Nanobody replacements against a bacterial J domain-containing protein

The starting design was a 117-residue nanobody that sat against a mostly helical face of its target, a bacterial J domain-containing protein. All structures and binding effects described here were computed, not measured in a laboratory.

Target sequence: MNHINRCYEILGLQPGVTLEQVKQAYRDLTMVWHPDRFSHNPRLQEKAQEELKKINEAYEVLKSSTFSASANTHSSSSASSTDERSDSQKTRQSNSY

Starting nanobody, numbered sequentially along the chain: DVQLVESGGGVVQPGGSLRLSCVASGYTYRILEMGWYRQAPGKEREKVAHIIVRSLIDYADSAKGRFTISRDESKNTVYLQMNSLRPEDTAAYYCRAFVGFSGPYYWGQGTLVTVSS

A model of the two together, with the target as the first chain:
Amino acid sequence: MNHINRCYEILGLQPGVTLEQVKQAYRDLTMVWHPDRFSHNPRLQEKAQEELKKINEAYEVLKSSTFSASANTHSSSSASSTDERSDSQKTRQSNSY
Amino acid sequence: DVQLVESGGGVVQPGGSLRLSCVASGYTYRILEMGWYRQAPGKEREKVAHIIVRSLIDYADSAKGRFTISRDESKNTVYLQMNSLRPEDTAAYYCRAFVGFSGPYYWGQGTLVTVSS
Repeated sequence: MNHINRCYEILGLQPGVTLEQVKQAYRDLTMVWHPDRFSHNPRLQEKAQEELKKINEAYEVLKSSTFSASANTHSSSSASSTDERSDSQKTRQSNSY
Repeated sequence: DVQLVESGGGVVQPGGSLRLSCVASGYTYRILEMGWYRQAPGKEREKVAHIIVRSLIDYADSAKGRFTISRDESKNTVYLQMNSLRPEDTAAYYCRAFVGFSGPYYWGQGTLVTVSS
């Protein structure tokens, strides 16, 4: 898919690398484009924010594609699955930023 | 193991020019940032100029209009052309790079620039 391949290109990766490599590339790029580095120059800060937007969108596409393929094997069949909780419980740590 | 090797420092008169070079080697992934910092005696190290992914270039105010950073991808080299040098540009100049997957930052050993008559 050309869209998926472009997302890899935006992160500077070859298609088919592992999800951990995708996550690491994302972290590297968010450090490099961090807006605080450009607070002295609004034009550069705007460019950095534009680059981060592309990087975030590419990461979400790649993360979703990998997650969707994997989610089909974790169906907890039956209704309400549990467990879960798995562990923990993701909900009570509701701090999102 | 990532190495950065600077060269091109020296002693020049005010108004003179120098060209610094930094060659990167030993990296396995791409370099996401390369640039120059400087430290004068008794002062903190400060940014001079850097190139971030592809071609975004950021200069410190003290360098704007007098210094030009550029990169030769085929030689894995970044340059700093310094023109109209002033005594306050006297400092050790350090190359810094951010290498993907290997991060965080790597520093060269520095090259000394002295501007005096």

Binder L32, I52, L56 and F98 covered a largely hydrophobic patch around target V32 and W33. On one side, binder F101 lay against target L13, Q21, Q24 and A25. On the other, binder E33 formed a salt bridge with target R37, and binder D58 hydrogen-bonded to target H40. Each mutant was compared with the reference, the best design up to that point.

The first mutant combined L56M and F98R. In CDR2, L56 had packed against target W33, L44 and K47, and in CDR3, F98 against target D28, M31 and V32. The pair was predicted to destabilize the complex greatly. No reliable binding pose emerged. A charged arginine may have suited the nonpolar surface poorly, but the methionine could also have contributed.

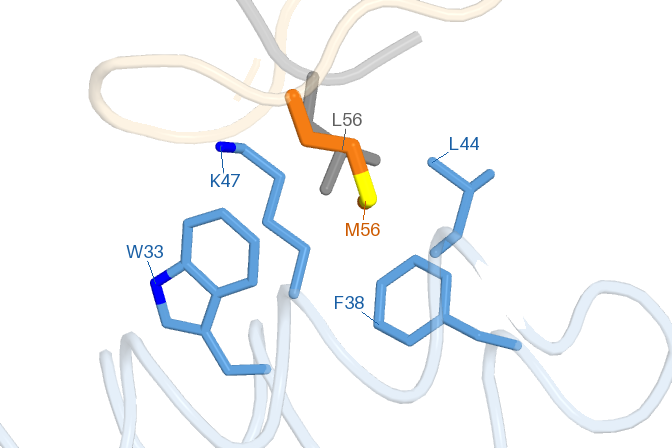
L56M near target W33, F38, L44 and K47, with the old side chain gray, the new one orange and target residues blue. These views use one predicted model apiece and draw its polar contacts as dashes; the text goes by what most predictions agree on, which may be fewer bonds.

I52L changed a CDR2 residue that rested on target V32, W33 and F38. This mutant was predicted to bind better. Leucine kept V32 and W33 without gaining a partner, so the benefit may have come from shape, since it branches farther from the backbone than isoleucine. It became the reference.

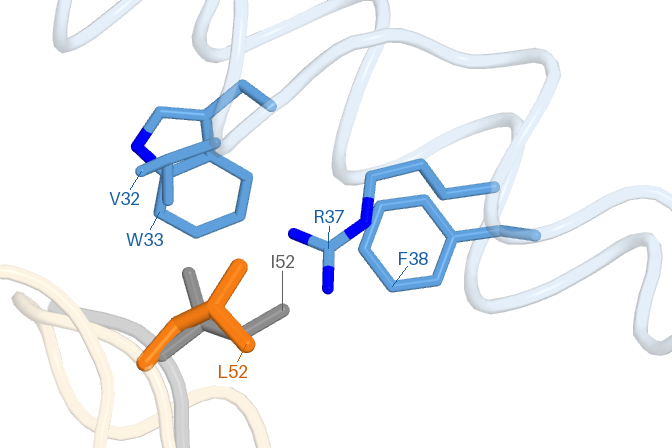
I52L beside target V32, W33, R37 and F38.

R54G removed a CDR2 arginine that had formed a salt bridge with target E51. Predicted binding was essentially unchanged, and the reference stayed. Glycine made no lasting target contact, suggesting that the bridge added little net stability, as is common for ion pairs exposed to water.

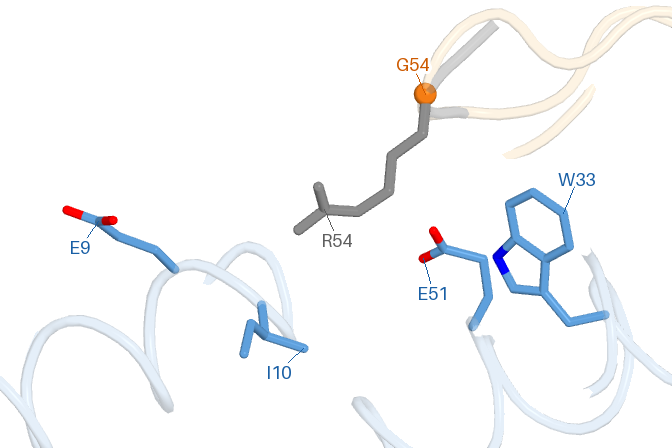
R54G with target E9, I10, W33 and E51.

In CDR1, L32Y replaced a leucine lying against target D28, L29 and V32. It was predicted to destabilize the complex. Tyrosine kept those partners and hydrogen-bonded to D28, and binder L52 reached target F38. However, binder L56 lost F38, and binder F101 lost target Q21 and A25. The larger ring probably shifted the neighboring loops.

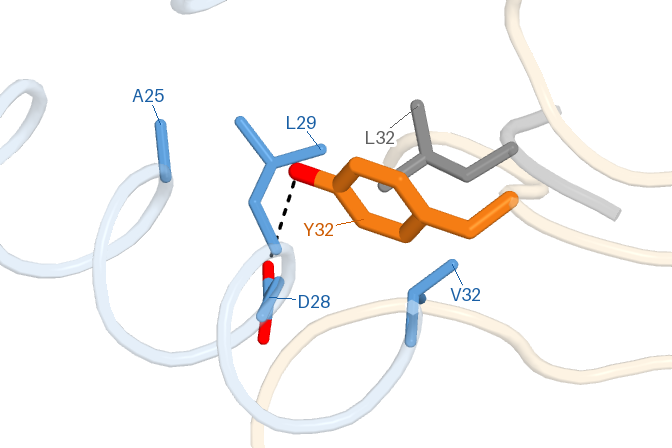
L32Y against target A25, D28, L29 and V32.

S55G in CDR2 and P104Q in CDR3 changed two residues with no persistent target contact. Together they were predicted to stabilize the complex, and both were carried forward. Neither new residue engaged the target, so contacts did not explain the gain. Glycine's flexibility or the removal of a rigid proline might have eased a loop into place.

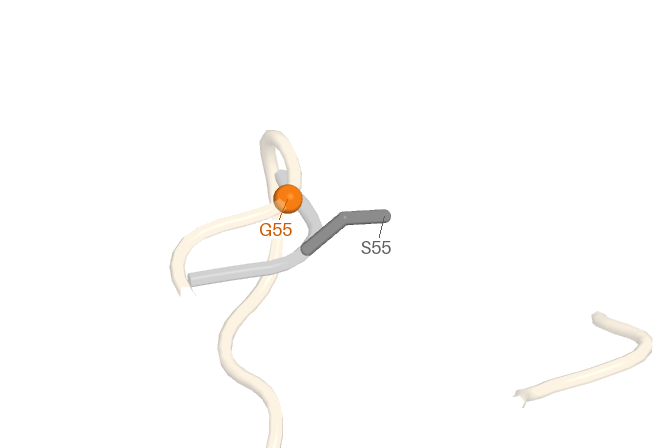
S55G, with no target residue close enough to draw.

F101K replaced the CDR3 ring that covered target L13, Q21, Q24 and A25 while its backbone hydrogen-bonded to target D28. The mutant was predicted to bind worse. Lysine retained only Q24 and the backbone bond. Binder L32, F98 and Y105 also lost contacts with target L29, D28 and R37, respectively, suggesting that the flexible, charged chain loosened the surrounding interface.

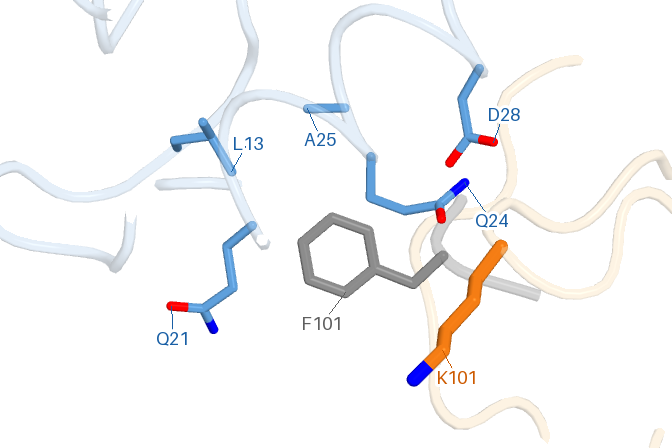
F101K near target L13, Q21, Q24, A25 and D28.

The next mutant paired L52I with V53G. In this reference, L52 touched target V32, W33 and F38, while V53 only grazed target L29 and W33. The combination was predicted to destabilize the complex. Isoleucine kept all three partners, and glycine only brushed W33. Undoing the earlier leucine gain could account for this, leaving the cost of glycine unknown.

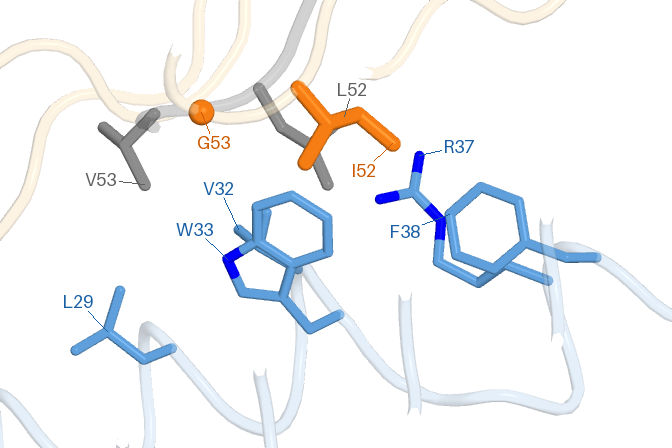
L52I and V53G with target L29, V32, W33, R37 and F38.

E33D shortened the CDR1 acid paired with target R37, and V99A trimmed a CDR3 residue with no regular target contact. The complex was predicted to be about as stable as before, and neither replacement was kept. Aspartate preserved the salt bridge and touched target V32, while alanine stayed clear. Either acid seemed able to serve R37.

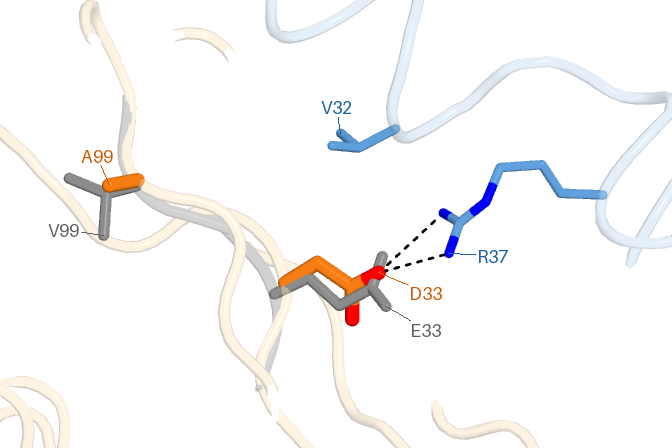
E33D and V99A with target V32 and R37.

R54T came with F98Y. Binder R54 had touched target W33 and paired with target E51, close to the like-charged target K54, while F98 lay on target D28, M31 and V32. This mutant was predicted to bind worse. Threonine kept only W33, and tyrosine retained the ring's partners and added a hydrogen bond to D28. Since R54G had been tolerated, suspicion fell on the hydroxyl, which is costly to strip of water, although threonine was not cleared.

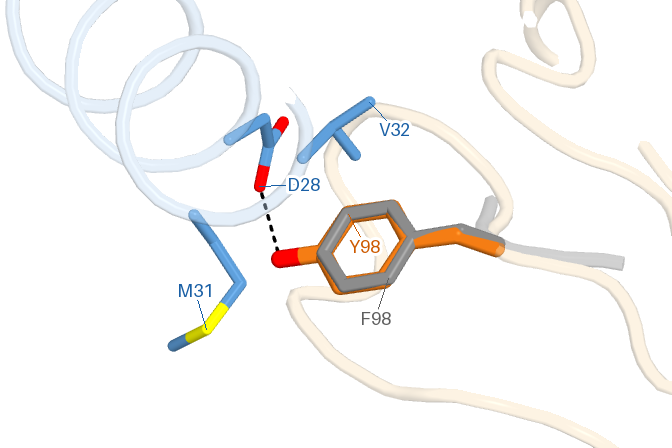
F98Y against target D28, M31 and V32.

D58A and F101Q altered opposite ends of the interface. D58 had hydrogen-bonded to target H40 and touched target L44, and F101 had covered target L13, Q21, Q24 and A25. The pair was predicted to destabilize the complex. Alanine touched only target F38. Glutamine kept Q21, Q24 and the backbone bond to target D28, and added a bond to the Q21 backbone. Binder Y105 lost target R37, which binder K47 now approached with its like charge. Losing the H40 bond was one plausible cause.

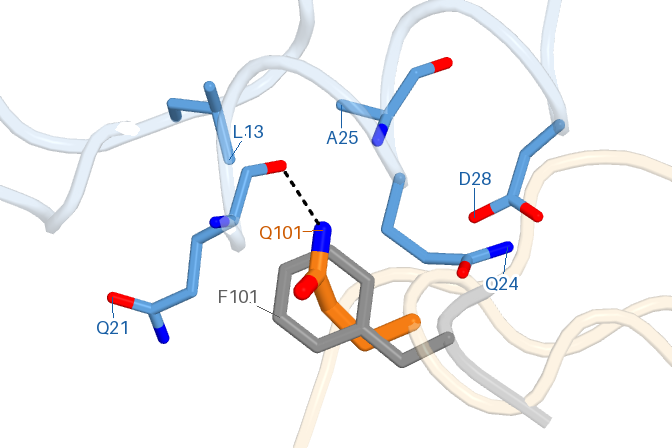
F101Q near target L13, Q21, Q24, A25 and D28.

R54Q was combined with Y105H. The arginine had contacted target W33 and E51, and the CDR3 tyrosine had hydrogen-bonded to target R37. The mutant was predicted to bind far worse. Glutamine kept only W33, and histidine made no stable contact. Even the easing of a like-charge approach between binder R96 and R37 did not compensate. Given the tolerance for R54G, losing the tyrosine seemed the likelier cause.

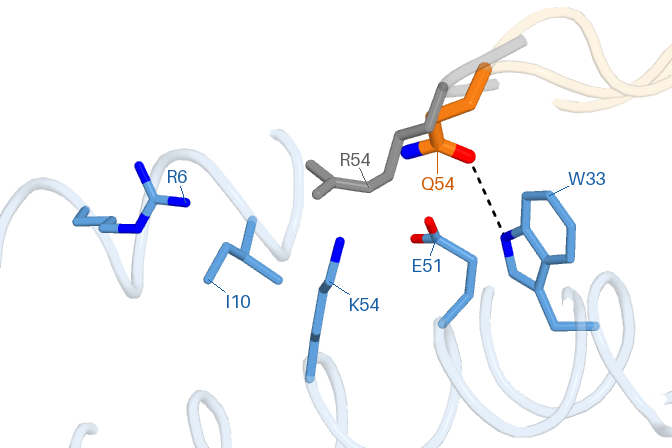
R54Q with target R6, I10, W33, E51 and K54.

L52M exchanged the leucine on target V32, W33 and F38 for an unbranched side chain. It was predicted to destabilize the complex. Methionine touched the same three residues, so contacts alone gave no explanation. Its greater flexibility may have made it costlier to hold in place.

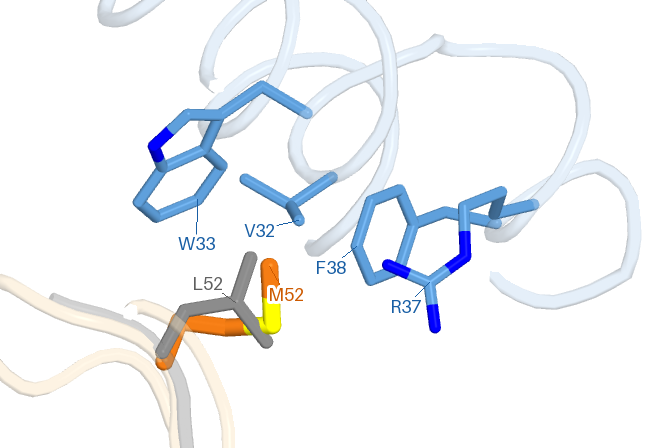
L52M beside target V32, W33, R37 and F38.

F101Q was then paired with S102A. F101 had covered target L13, Q21, Q24 and A25, whereas S102 had no consistent partner. This mutant was predicted to bind better and became the reference. Glutamine again lay against Q21 and Q24, bonded to the Q21 backbone and kept its own backbone bond to target D28. Alanine stayed off the target. Binder H50 gained a hydrogen bond to target R37, while binder L32 lost target V32. An amide plausibly suited this polar edge, though alanine may have shared the credit. The result also pointed to D58A as the earlier liability.

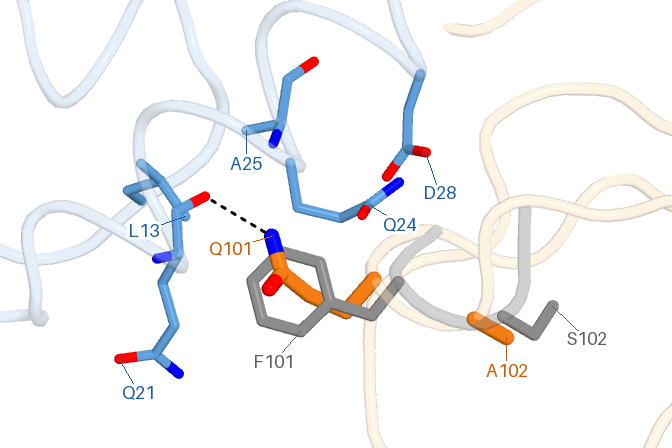
F101Q and S102A with target L13, Q21, Q24, A25 and D28.

L56I changed the branching of a leucine that spanned target W33, F38 and L44. The mutant was predicted to bind worse. Isoleucine held only W33, and added contacts from binder L32 to target V32 and binder V53 to W33 did not make up for it. Branching next to the backbone apparently reduced its reach across the patch.

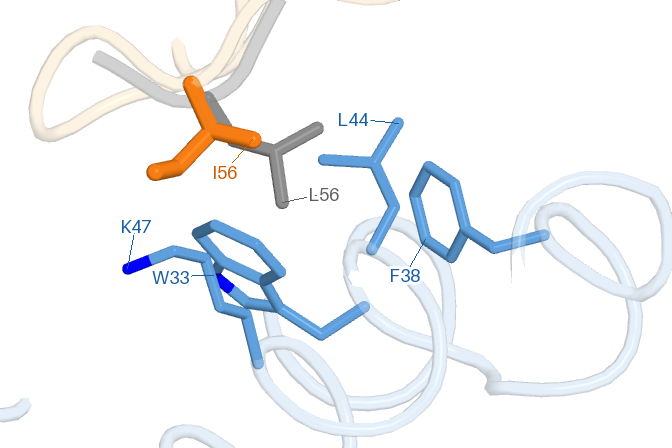
L56I near target W33, F38, L44 and K47.

L52F put a ring where leucine now touched target V32 and W33. It was predicted to destabilize the complex severely. Phenylalanine additionally reached target R37 and F38, and binder L32 regained V32, but binder D58 lost F38. The ring probably crowded a space better sized for leucine.

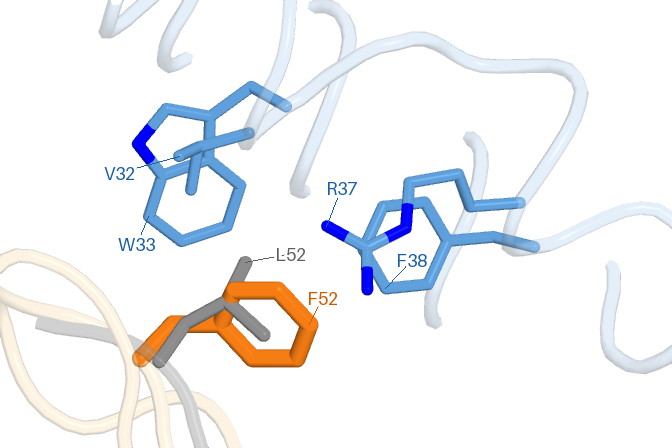
L52F beside target V32, W33, R37 and F38.

I57T and Q101F were made together. I57 in CDR2 had only skimmed target L44, while Q101 had touched target Q21 and Q24 and bonded to the Q21 backbone. The mutant was predicted to bind worse. Threonine remained marginal, and phenylalanine gained target A25 but gave up the Q21 bond. Binder Y29 picked up target G12 and L13, and binder L32 regained target V32. The result fitted a preference for glutamine at 101 without isolating it.

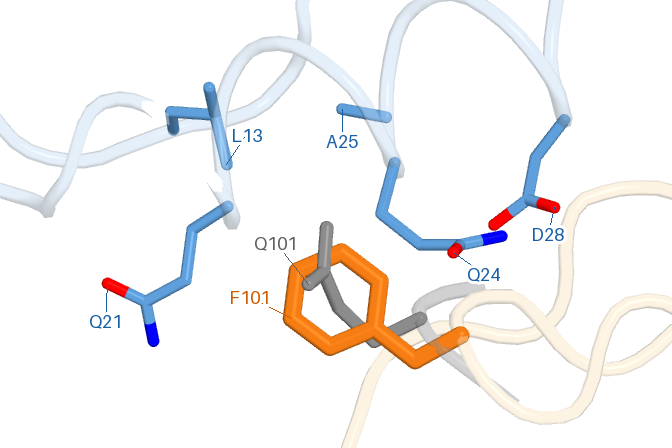
Q101F near target L13, Q21, Q24, A25 and D28.

L52I was next combined with Y105L. L52 had rested on target V32 and W33, and Y105 had bonded to target R37. The pair was predicted to destabilize the complex strongly. Isoleucine added target F38, but L105 found no partner. Binder H50 also lost R37, and binder D58 and F98 lost target F38 and D28, respectively, despite small packing gains elsewhere. Weakened bonding around R37 probably compounded the known cost of isoleucine.

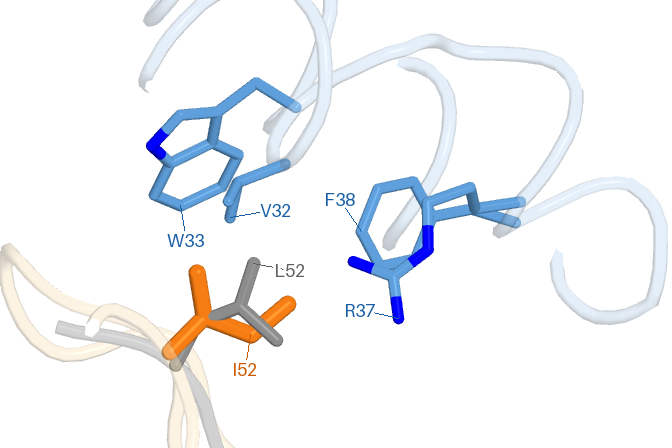
L52I beside target V32, W33, R37 and F38.

Y29F removed a CDR1 hydroxyl from a residue bonded to target Q21, and G100K enlarged a CDR3 glycine that had scarcely met target D28. This mutant was predicted to bind much worse. Phenylalanine had no lasting contact. Lysine reached target A25 and bonded to the backbone of target L11 and G12, but binder Q101 lost target Q21 and Q24. The long chain may have displaced its neighbor, and the missing hydroxyl may have added to the damage.

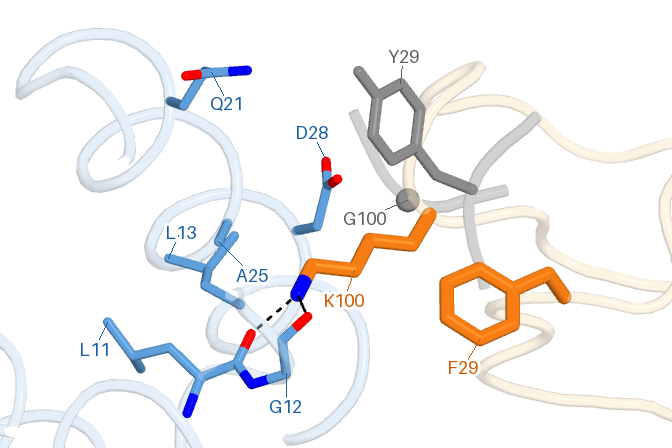
G100K and Y29F with target L11, G12, L13, Q21, A25 and D28.

D58N accompanied G100R. D58 had touched target F38 and L44 and bonded to target H40, while G100 lay just within reach of target D28. The pair was predicted to destabilize the complex greatly. Asparagine kept only L44. Arginine settled against target A25 and D28, and binder Q101 again lost target Q21. Both the lost H40 bond and crowding at position 100 were plausible causes.

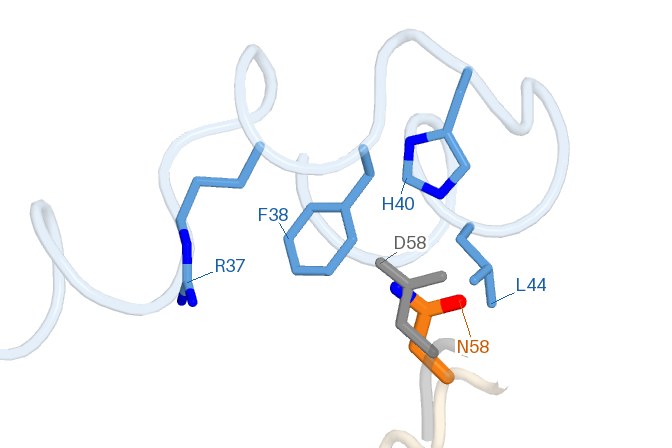
D58N near target R37, F38, H40 and L44.

The best design overall carried I52L, S55G, F101Q, S102A and P104Q. It was predicted to bind far better than the starting nanobody, with a confidently modelled interface.

Final sequence: DVQLVESGGGVVQPGGSLRLSCVASGYTYRILEMGWYRQAPGKEREKVAHILVRGLIDYADSAKGRFTISRDESKNTVYLQMNSLRPEDTAAYYCRAFVGQAGQYYWGQGTLVTVSS

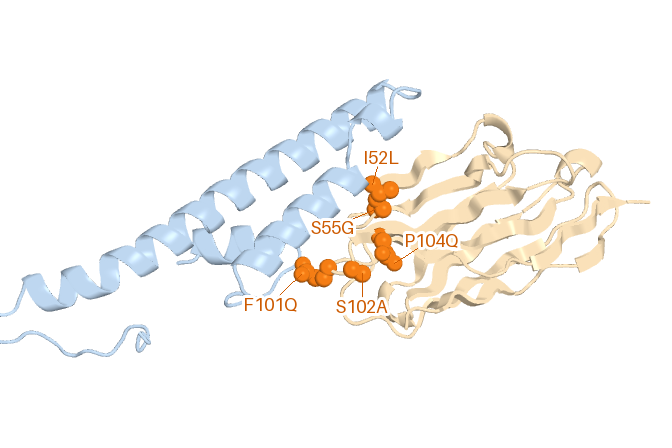
The final complex, with the target pale blue, the binder pale orange and side chains that differ from the start as orange spheres.

The predictions favored a closely fitted hydrophobic center over the target surface from L29 through V32, W33 and F38 to L44. Leucine did best among the residues tried at binder positions 32, 52 and 56, with phenylalanine retained at 98. Larger rings at 32 and 52, isoleucine at 52 or 56, and methionine at 52 were disfavored, even when they added contacts.

Around that center, the predictions favored polar partners: an acid at binder 33 together with H50 and Y105 for target R37, binder D58 for target H40, and binder Y29 and Q101 for target Q21. Most of these preferences rested on paired replacements and were less certain. Binder R54 appeared dispensable despite its salt bridge. Long basic side chains at binder 98, 100 and 101 appeared only in mutants predicted to bind worse, so they looked best avoided even with the acidic target D28 nearby.